Designing a minibinder for a Mycobacteroides YbaB/EbfC family protein

A helical surface that mixes oily side chains with charged ones poses a double problem. A binder has to cover the nonpolar groups closely while leaving the nearby charges access to water or a polar partner. The target here, a YbaB/EbfC family DNA-binding protein from Mycobacteroides, presented such a surface to a 67-residue minibinder. All structures and binding outcomes below came from computation, and none was measured.

Target sequence: MKGLPKQQLDGLSALLNVAYEYAEKVDNYSASSLEDEPIQVSINGKGKITNCEMRQGLQRELTATELSEAFTDAIDGMSRRAEVECIEMLDEMRKQSQAIASKFEHSAEYGSALASLGGFKTAGG

Starting binder sequence: MRRNFEEKFEEGYDKLEEELDENDVVNLSDIVSTFSSLTDDYESSDDDDFSPSDLVDWFISLVESLL

This is the structural model for those sequences.
Amino acid sequence: MKGLPKQQLDGLSALLNVAYEYAEKVDNYSASSLEDEPIQVSINGKGKITNCEMRQGLQRELTATELSEAFTDAIDGMSRRAEVECIEMLDEMRKQSQAIASKFEHSAEYGSALASLGGFKTAGG
Amino acid sequence: MRRNFEEKFEEGYDKLEEELDENDVVNLSDIVSTFSSLTDDYESSDDDDFSPSDLVDWFISLVESLL
Repeated sequence: MKGLPKQQLDGLSALLNVAYEYAEKVDNYSASSLEDEPIQVSINGKGKITNCEMRQGLQRELTATELSEAFTDAIDGMSRRAEVECIEMLDEMRKQSQAIASKFEHSAEYGSALASLGGFKTAGG
Repeated sequence: MRRNFEEKFEEGYDKLEEELDENDVVNLSDIVSTFSSLTDDYESSDDDDFSPSDLVDWFISLVESLL
């Protein structure tokens, strides 16, 4: 940590900031079923169900098996929606991380190449 | 099956530790390439035991350990 070249520390900090942005987006992520759905499910960015409500009277309209399947379908639907949206956030983080690595590693490679050549200069060569 | 993710995490971590021990530098490309490869593996699989948040938590832990 201490003793890394400044460009390496800047690159690591930039990567960390990108990851923190993802974590913040996930923390702020919420998805909910439409208000007219018979089973309403809310889910957060970590895939945790934060609300699951059944329309009043639905248990009289469906058999126990039908109700169980309806809950499963509603939960699976929202889980897949949340997963897709979190994968999109993950892909954005990956793209940002790749851009950072290219930028700072290109600069670090330049710096390393210049340091090698500068080793000739510094060593009196 | 999902043990491949754990093995790839460990391999990436060990490689970075070796580079740091030998050179006192960290290769940012290795960090990001490992993360990108794990992201590809995750997106191509149906494993429900592993999440994007797990990948990012690993990434955060790794980078924080180097700062």

At the start, the binder's second helix lay along target L90, M93, R94 and their neighbors, while its third helix mainly covered target L12, L15, L16, A19 and Y20. Every mutation was made in the binder, and each trial was built on and compared with the best design so far.

Trial 1 combined V25T and S29M. Binder V25, in a loop, grazed target L4 and Q8, and S29, in the second helix, hydrogen-bonded to target E105. The variant was a better predicted binder and became the best design so far. T25 stayed in light contact, while M29 gave up the hydrogen bond and lay against target A101 and S102. Covering these small residues may have been worth more than an exposed polar bond, though the two mutations were not separated.

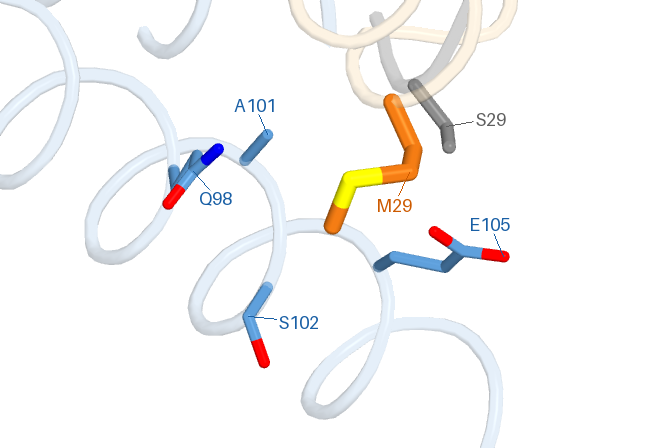
S29M with target Q98, A101, S102 and E105; in the close-ups the old side chain is gray, the new one orange and the target's residues blue. Here and below, any dashes link polar atoms that lie close in one sampled model; only those that persist from model to model count as bonds in the text.

Trial 2 made D24G, at a loop position that only brushed target L4. Predicted affinity was essentially unchanged, and the mutation was not kept. Glycine made similarly faint contact, and binder L55 now reached target L90. The aspartate side chain appeared to contribute little.

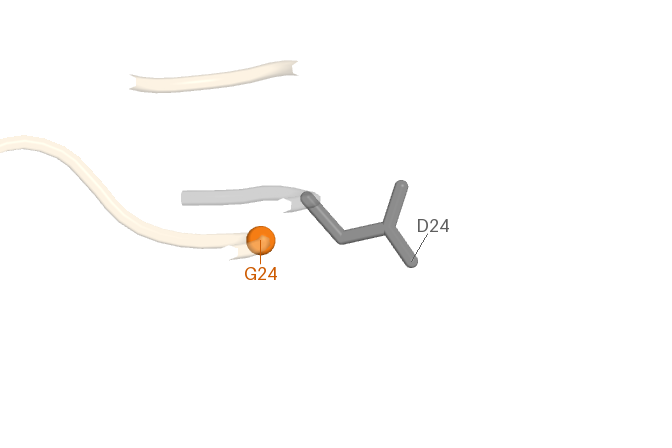
D24G, with no target residue near enough to draw.

Trial 3 paired D14S with E43K. Binder D14, in the first helix, had no lasting target contact. E43, in the second, touched target I87 and formed a salt bridge with R94, but sat near the like-charged D91. The pair was predicted to be tolerated, with no gain, and was not kept. S14 remained away from the target. K43 still touched I87 and bridged to D91, but now faced the positive R94, apparently trading one attraction and repulsion for another.

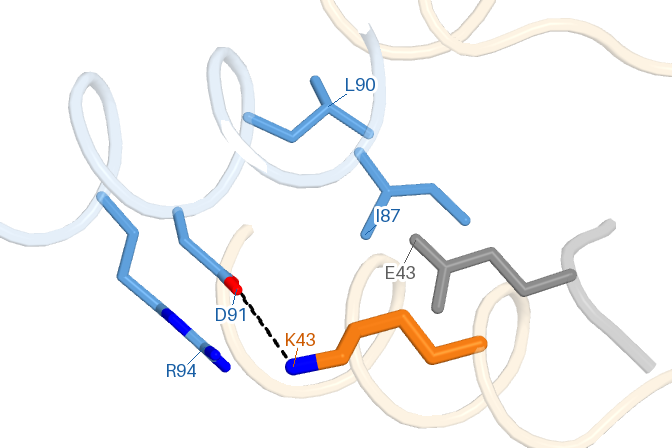
E43K with target I87, L90, D91 and R94.

Trial 4 tested F35Y in the second helix, where the phenylalanine rested against target L90, M93 and R94. The predicted effect was neutral, so F35 stayed. Tyrosine kept the M93 and R94 contacts and hydrogen-bonded to the backbone of L90. The new bond may only have repaid the cost of taking a hydroxyl out of water.

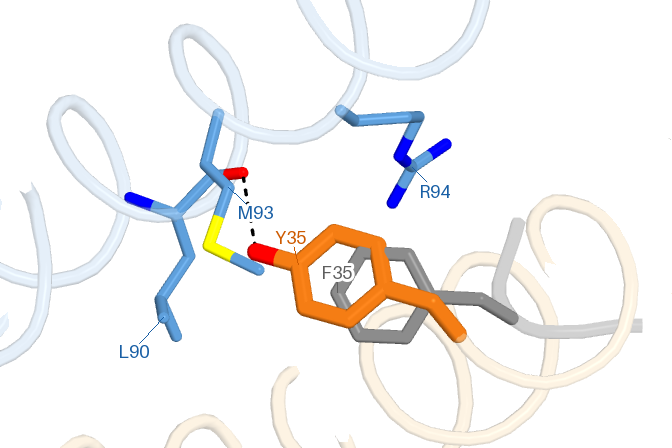
F35Y with target L90, M93 and R94.

Trial 5 introduced E64W in the third helix. The glutamate lay against target L16 and hydrogen-bonded to Y20. The variant was a poorer predicted binder and was set aside. Tryptophan made both kinds of contact with the same partners, so the contacts did not explain the loss.

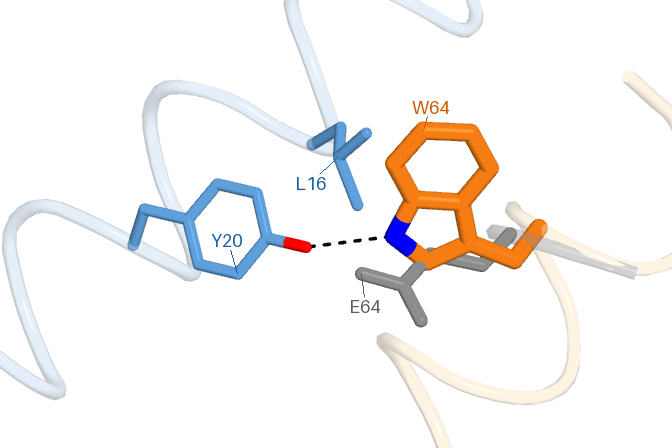
E64W with target L16 and Y20.

Trial 6 made N27D in the loop before the second helix, where asparagine skimmed target E105. Predicted affinity held about level, and N27 was retained. The aspartate put a negative charge near E105, a repulsion that water may have screened at this edge of the site.

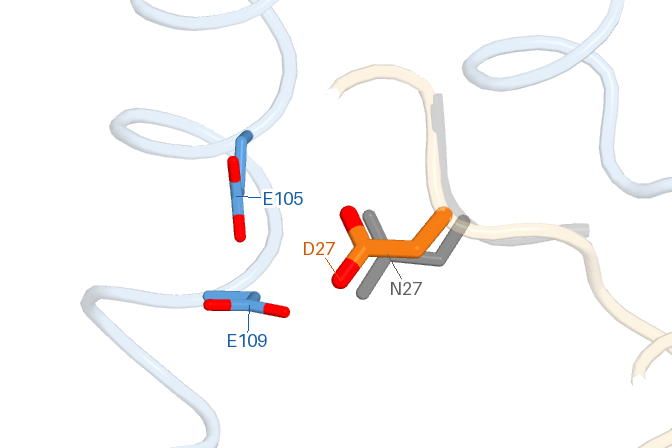
N27D with target E105 and E109.

Trial 7 combined T39A and F50L. Binder T39, in the second helix, touched target L90 and R94, while the loop residue F50 had no consistent target contact. Predicted affinity rose, and both mutations were carried forward. A39 touched only R94, and L50 stayed off the target. Elsewhere, binder E17 gained a salt bridge to target K2 and binder S53 met target K46, while binder F59 lost touch with target L15. Alanine favors helices and may have let this one seat differently, but either mutation could have been responsible.

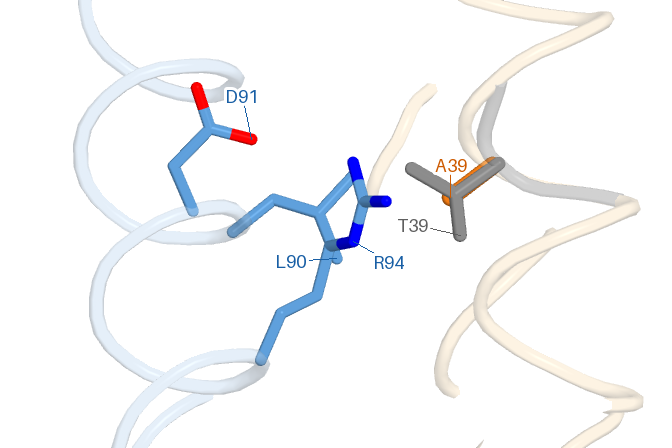
T39A with target L90, D91 and R94.

Trial 8 tested S65L near the end of the third helix, where serine made only glancing contact with target K2. The predicted effect was negative, and the mutation was dropped. Leucine came no more firmly against K2, and the salt bridge from binder E17 to that lysine disappeared. An oily side chain with little to cover probably offered nothing in return.

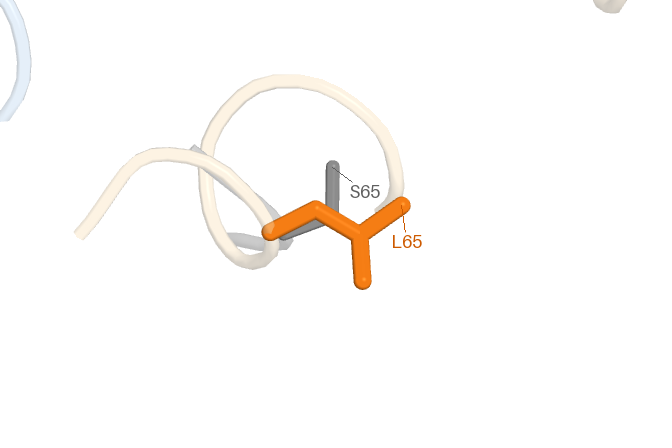
S65L, with no target residue within drawing range.

Trial 9 joined D40E and F59A. Binder D40, in the second helix, formed a salt bridge with target R94, and F59, in the third, lay against target A19 and M93. The pair was predicted to be severely damaging and was discarded. No reliable bound arrangement emerged, so new contacts could not be read. Removing a ring that spanned two target helices seemed the likelier cause, although the longer acid was not tested separately.

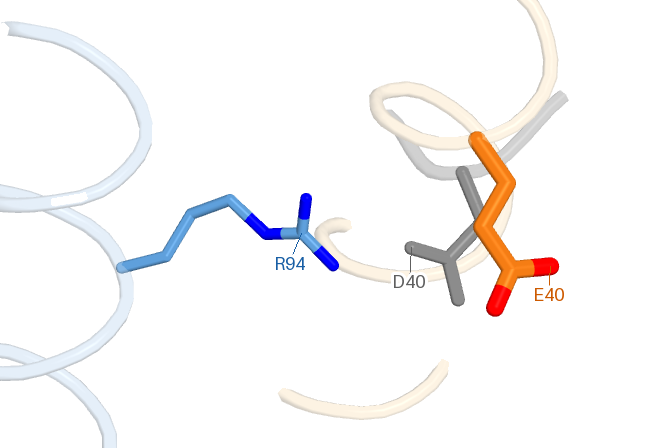
D40E with target R94, the variant overlaid on the earlier design's pose.

Trial 10 made L67Q at the binder's last residue, which touched target L12 and shared a backbone hydrogen bond with target K2. The change was predicted to be advantageous, giving a new best design so far. Glutamine kept the L12 contact, but the links to K2 from binder residues 17, 20 and 67 were lost. Binder L55, F59 and V63 gained contacts with target L90, S97 and L15, respectively. A polar end may have let the third helix settle more closely onto the target's helices.

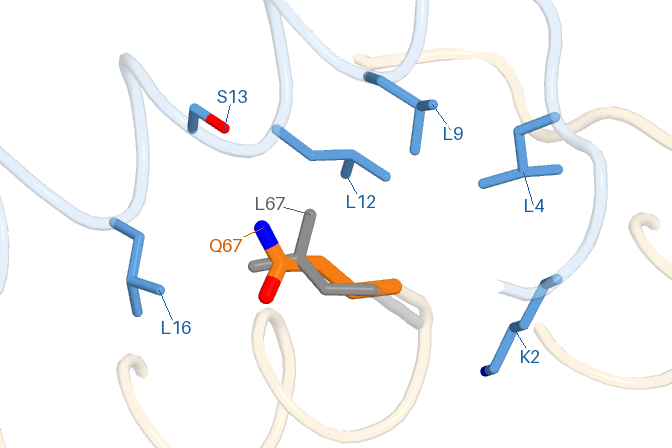
L67Q with target K2, L4, L9, L12, S13 and L16.

Trial 11 paired L20A with V56K. Binder L20, in the first helix, grazed target L4, and V56, in the third, sat against target A23 and M93. Predicted affinity fell sharply, and neither mutation was kept. A20 had no stable target contact. K56 touched target Y22 and A23 but left M93, and binder Y42 and P52 both lost target I87. A long, charged side chain probably fitted this nonpolar spot badly, though L20A may have contributed.

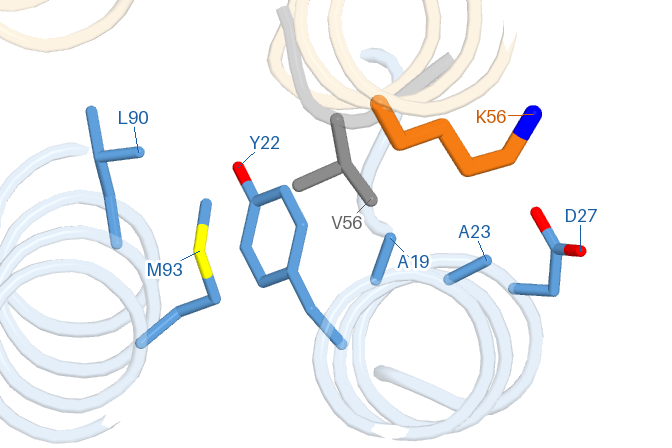
V56K with target A19, Y22, A23, D27, L90 and M93.

Trial 12 tested E43K alone, replacing the glutamate that touched target I87 and bridged to R94 beside D91. This was a poorer predicted binder, so E43 stayed. Lysine again bridged to D91 and faced R94, while binder P52 lost target I87 and binder L55 lost target L90. The same charge swap had been tolerated in trial 3, so its cost seemed to depend on the rest of the binder, either D14S or the mutations adopted since.

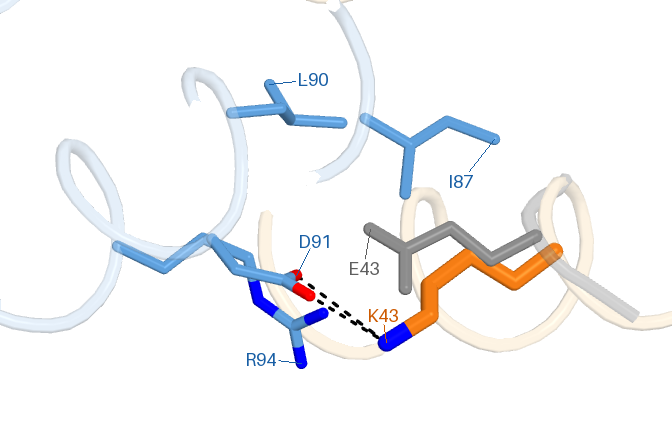
E43K with target I87, L90, D91 and R94.

Trial 13 combined F35L and E43K. Binder F35 covered target L90, M93 and R94, and E43 bridged to R94. The predicted effect was strongly negative, and the pair was rejected. L35 reached only M93, K43 switched its bridge to target D91, and the binder shifted on the target. The loss exceeded that from E43K alone, suggesting that leucine could not fill the space occupied by a phenylalanine or tyrosine ring.

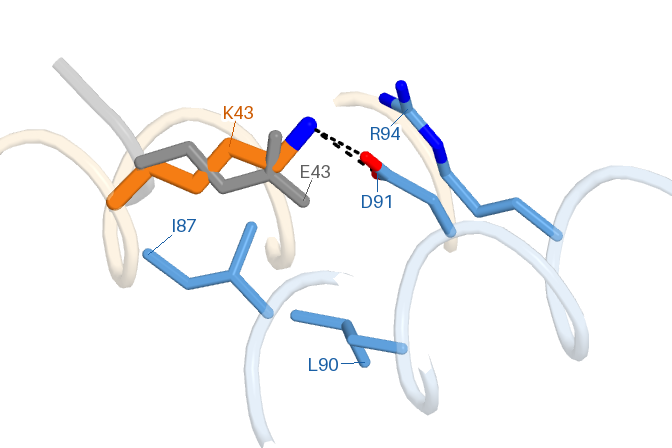
E43K, from the variant also carrying F35L, with target I87, L90, D91 and R94.

Trial 14 put E43K together with V56K, replacing the binder's bridge from position 43 to target R94 and the valine against target A23 and M93. The result was a far poorer predicted binder and was not kept. K43 bridged to target D91 and touched I87 and L90, while K56 retained only A23. Binder F35 and S36 both lost their hold on target R94. The drop beyond E43K alone pointed to a cost for lysine at 56, plausibly from uncovering M93.

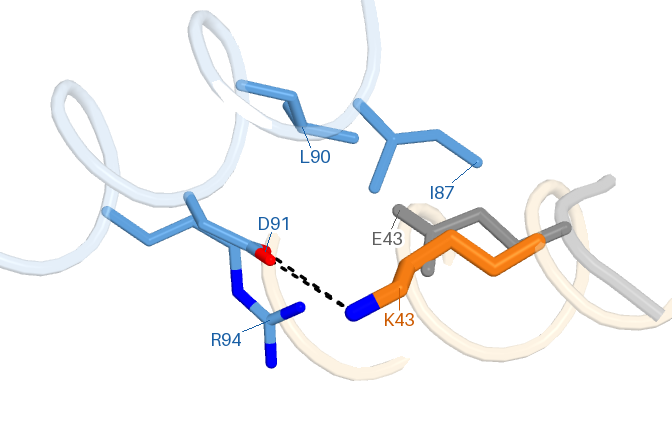
E43K, from the variant also carrying V56K, with target I87, L90, D91 and R94.

Trial 15 made S36M in the second helix, where the serine had a hydrogen bond with target R94 involving the backbone. Predicted affinity fell steeply, and S36 was retained. Methionine lay against target R94 and Q98 without that bond, while binder F59 lost target S97 and binder V63 lost target L15. The larger side chain may have disturbed the close fit between the helices.

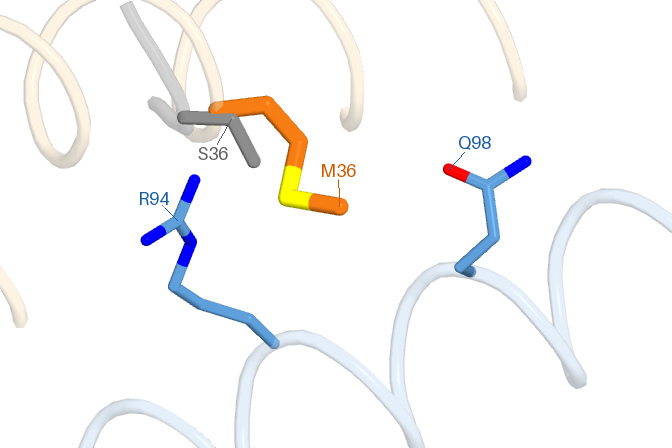
S36M with target R94 and Q98.

Trial 16 combined L55F and V56K, neighbors in the third helix. Binder L55 touched target L90, and V56 touched target A23 and M93. The pair was predicted to be highly damaging and was dropped. F55 kept L90, while K56 met target Y22 and A23 and formed a salt bridge with target D27. Even with that partner, lysine left M93, as in both earlier variants containing it. That lost packing was a plausible cause, with the share of L55F unresolved.

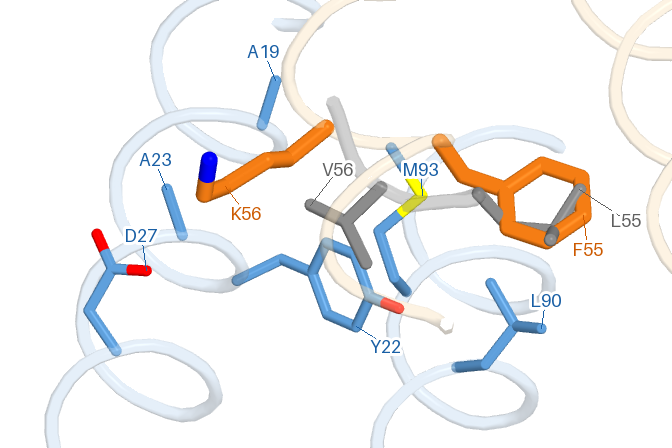
V56K and L55F with target A19, Y22, A23, D27, L90 and M93.

Trial 17 paired D40Y with S51D. Binder D40 bridged to target R94, and the loop residue S51 lightly touched target K46. The predicted effect was negative, and both were left behind. Y40 found no steady partner, D51 formed no salt bridge with K46, and binder S36 lost its hydrogen bond to R94. Weaker polar pairing with that arginine was the likely reason, though neither mutation was isolated.

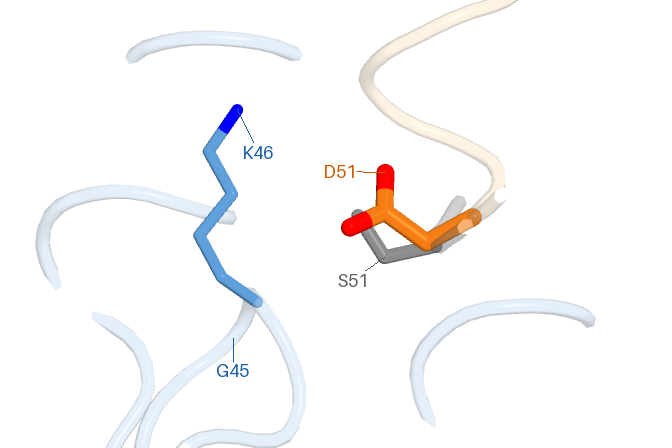
S51D with target G45 and K46.

Trial 18 joined P52K and L55F. Binder P52, at the start of the third helix, nestled against target C86 and I87, and L55 touched target L90. Predicted affinity fell a long way, and the pair was not adopted. K52 touched target V26 and C86 but not I87, and F55 stayed on L90. Binder Y42 also lost I87. Proline may have both started the helix and fitted this patch compactly, although the added ring could also have upset the packing.

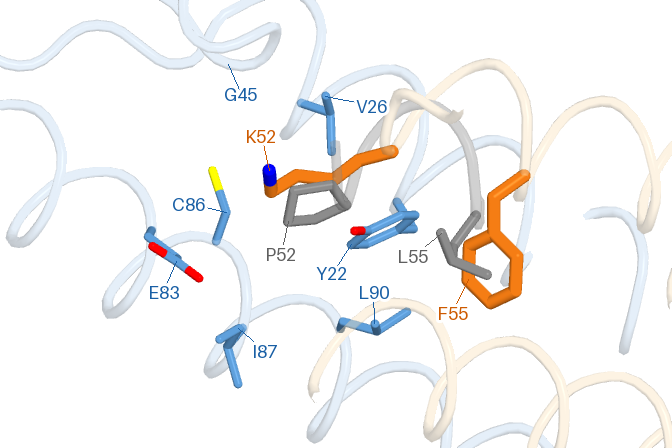
P52K and L55F with target Y22, V26, G45, E83, C86, I87 and L90.

Trial 19 combined S36M and P52K, replacing the serine bonded to target R94 and the proline against target C86 and I87. The variant was a much poorer predicted binder and was discarded. It yielded no trustworthy pose from which to read contacts. S36M alone had already caused a large predicted loss, so the part played by P52K remained uncertain.

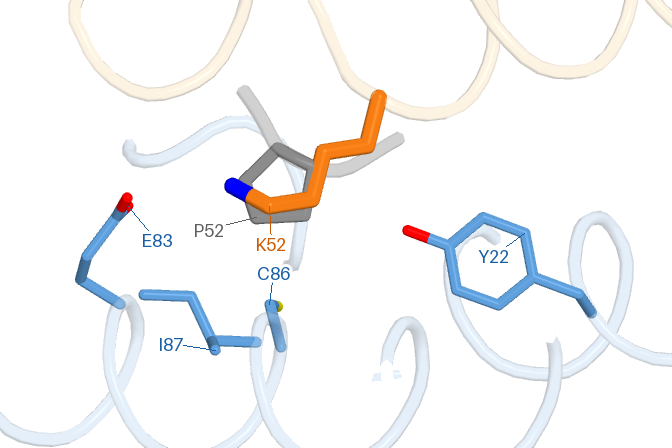
P52K with target Y22, E83, C86 and I87, the variant's placement being uncertain.

The best design overall was the one from trial 10, carrying V25T, S29M, T39A, F50L and L67Q. It was a far better predicted binder than the starting design, and its interface was modelled with confidence.

Final binder sequence: MRRNFEEKFEEGYDKLEEELDENDTVNLMDIVSTFSSLADDYESSDDDDLSPSDLVDWFISLVESLQ

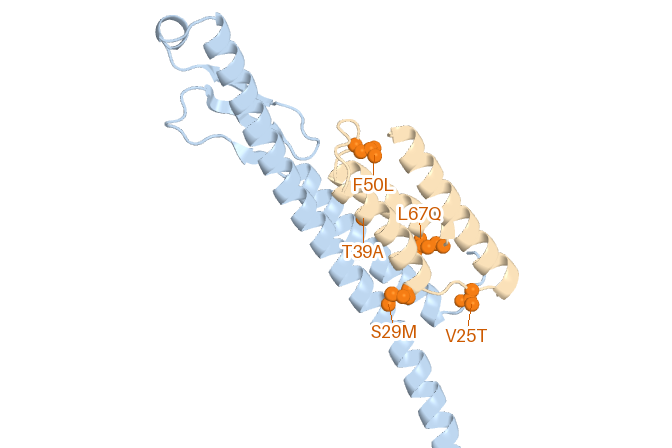
The whole final complex, with the target pale blue, the binder pale orange and the side chains that differ from the start as orange spheres.

The predictions favored a close-fitting nonpolar center: an aromatic ring at binder 35 against target L90, M93 and R94, and a compact valine at 56 on target A23 and M93. They also supported keeping binder F59 over target A19 and M93, P52 by target C86 and I87, and L55 on target L90, although these were only changed in pairs. Binder L28, V32, I60 and V63 completed the nonpolar face but were never varied.

Around target R94, the favored arrangement was a small serine at binder 36 and acids at 40 and 43, with alanine at 39 accepted together with leucine at 50. Toward the edges, the predictions favored binder M29 on target A101 and S102, introduced together with T25 by target Q8, as well as glutamate at 64 by target Y20 and glutamine at 67 by target L12. They argued against methionine at 36, lysine at 56, leucine at 35 or 65, tryptophan at 64 and, in the best design, charge reversal at 43. A new hydrogen bond or salt bridge was not enough by itself to raise predicted affinity, least of all when nonpolar packing was lost along the way.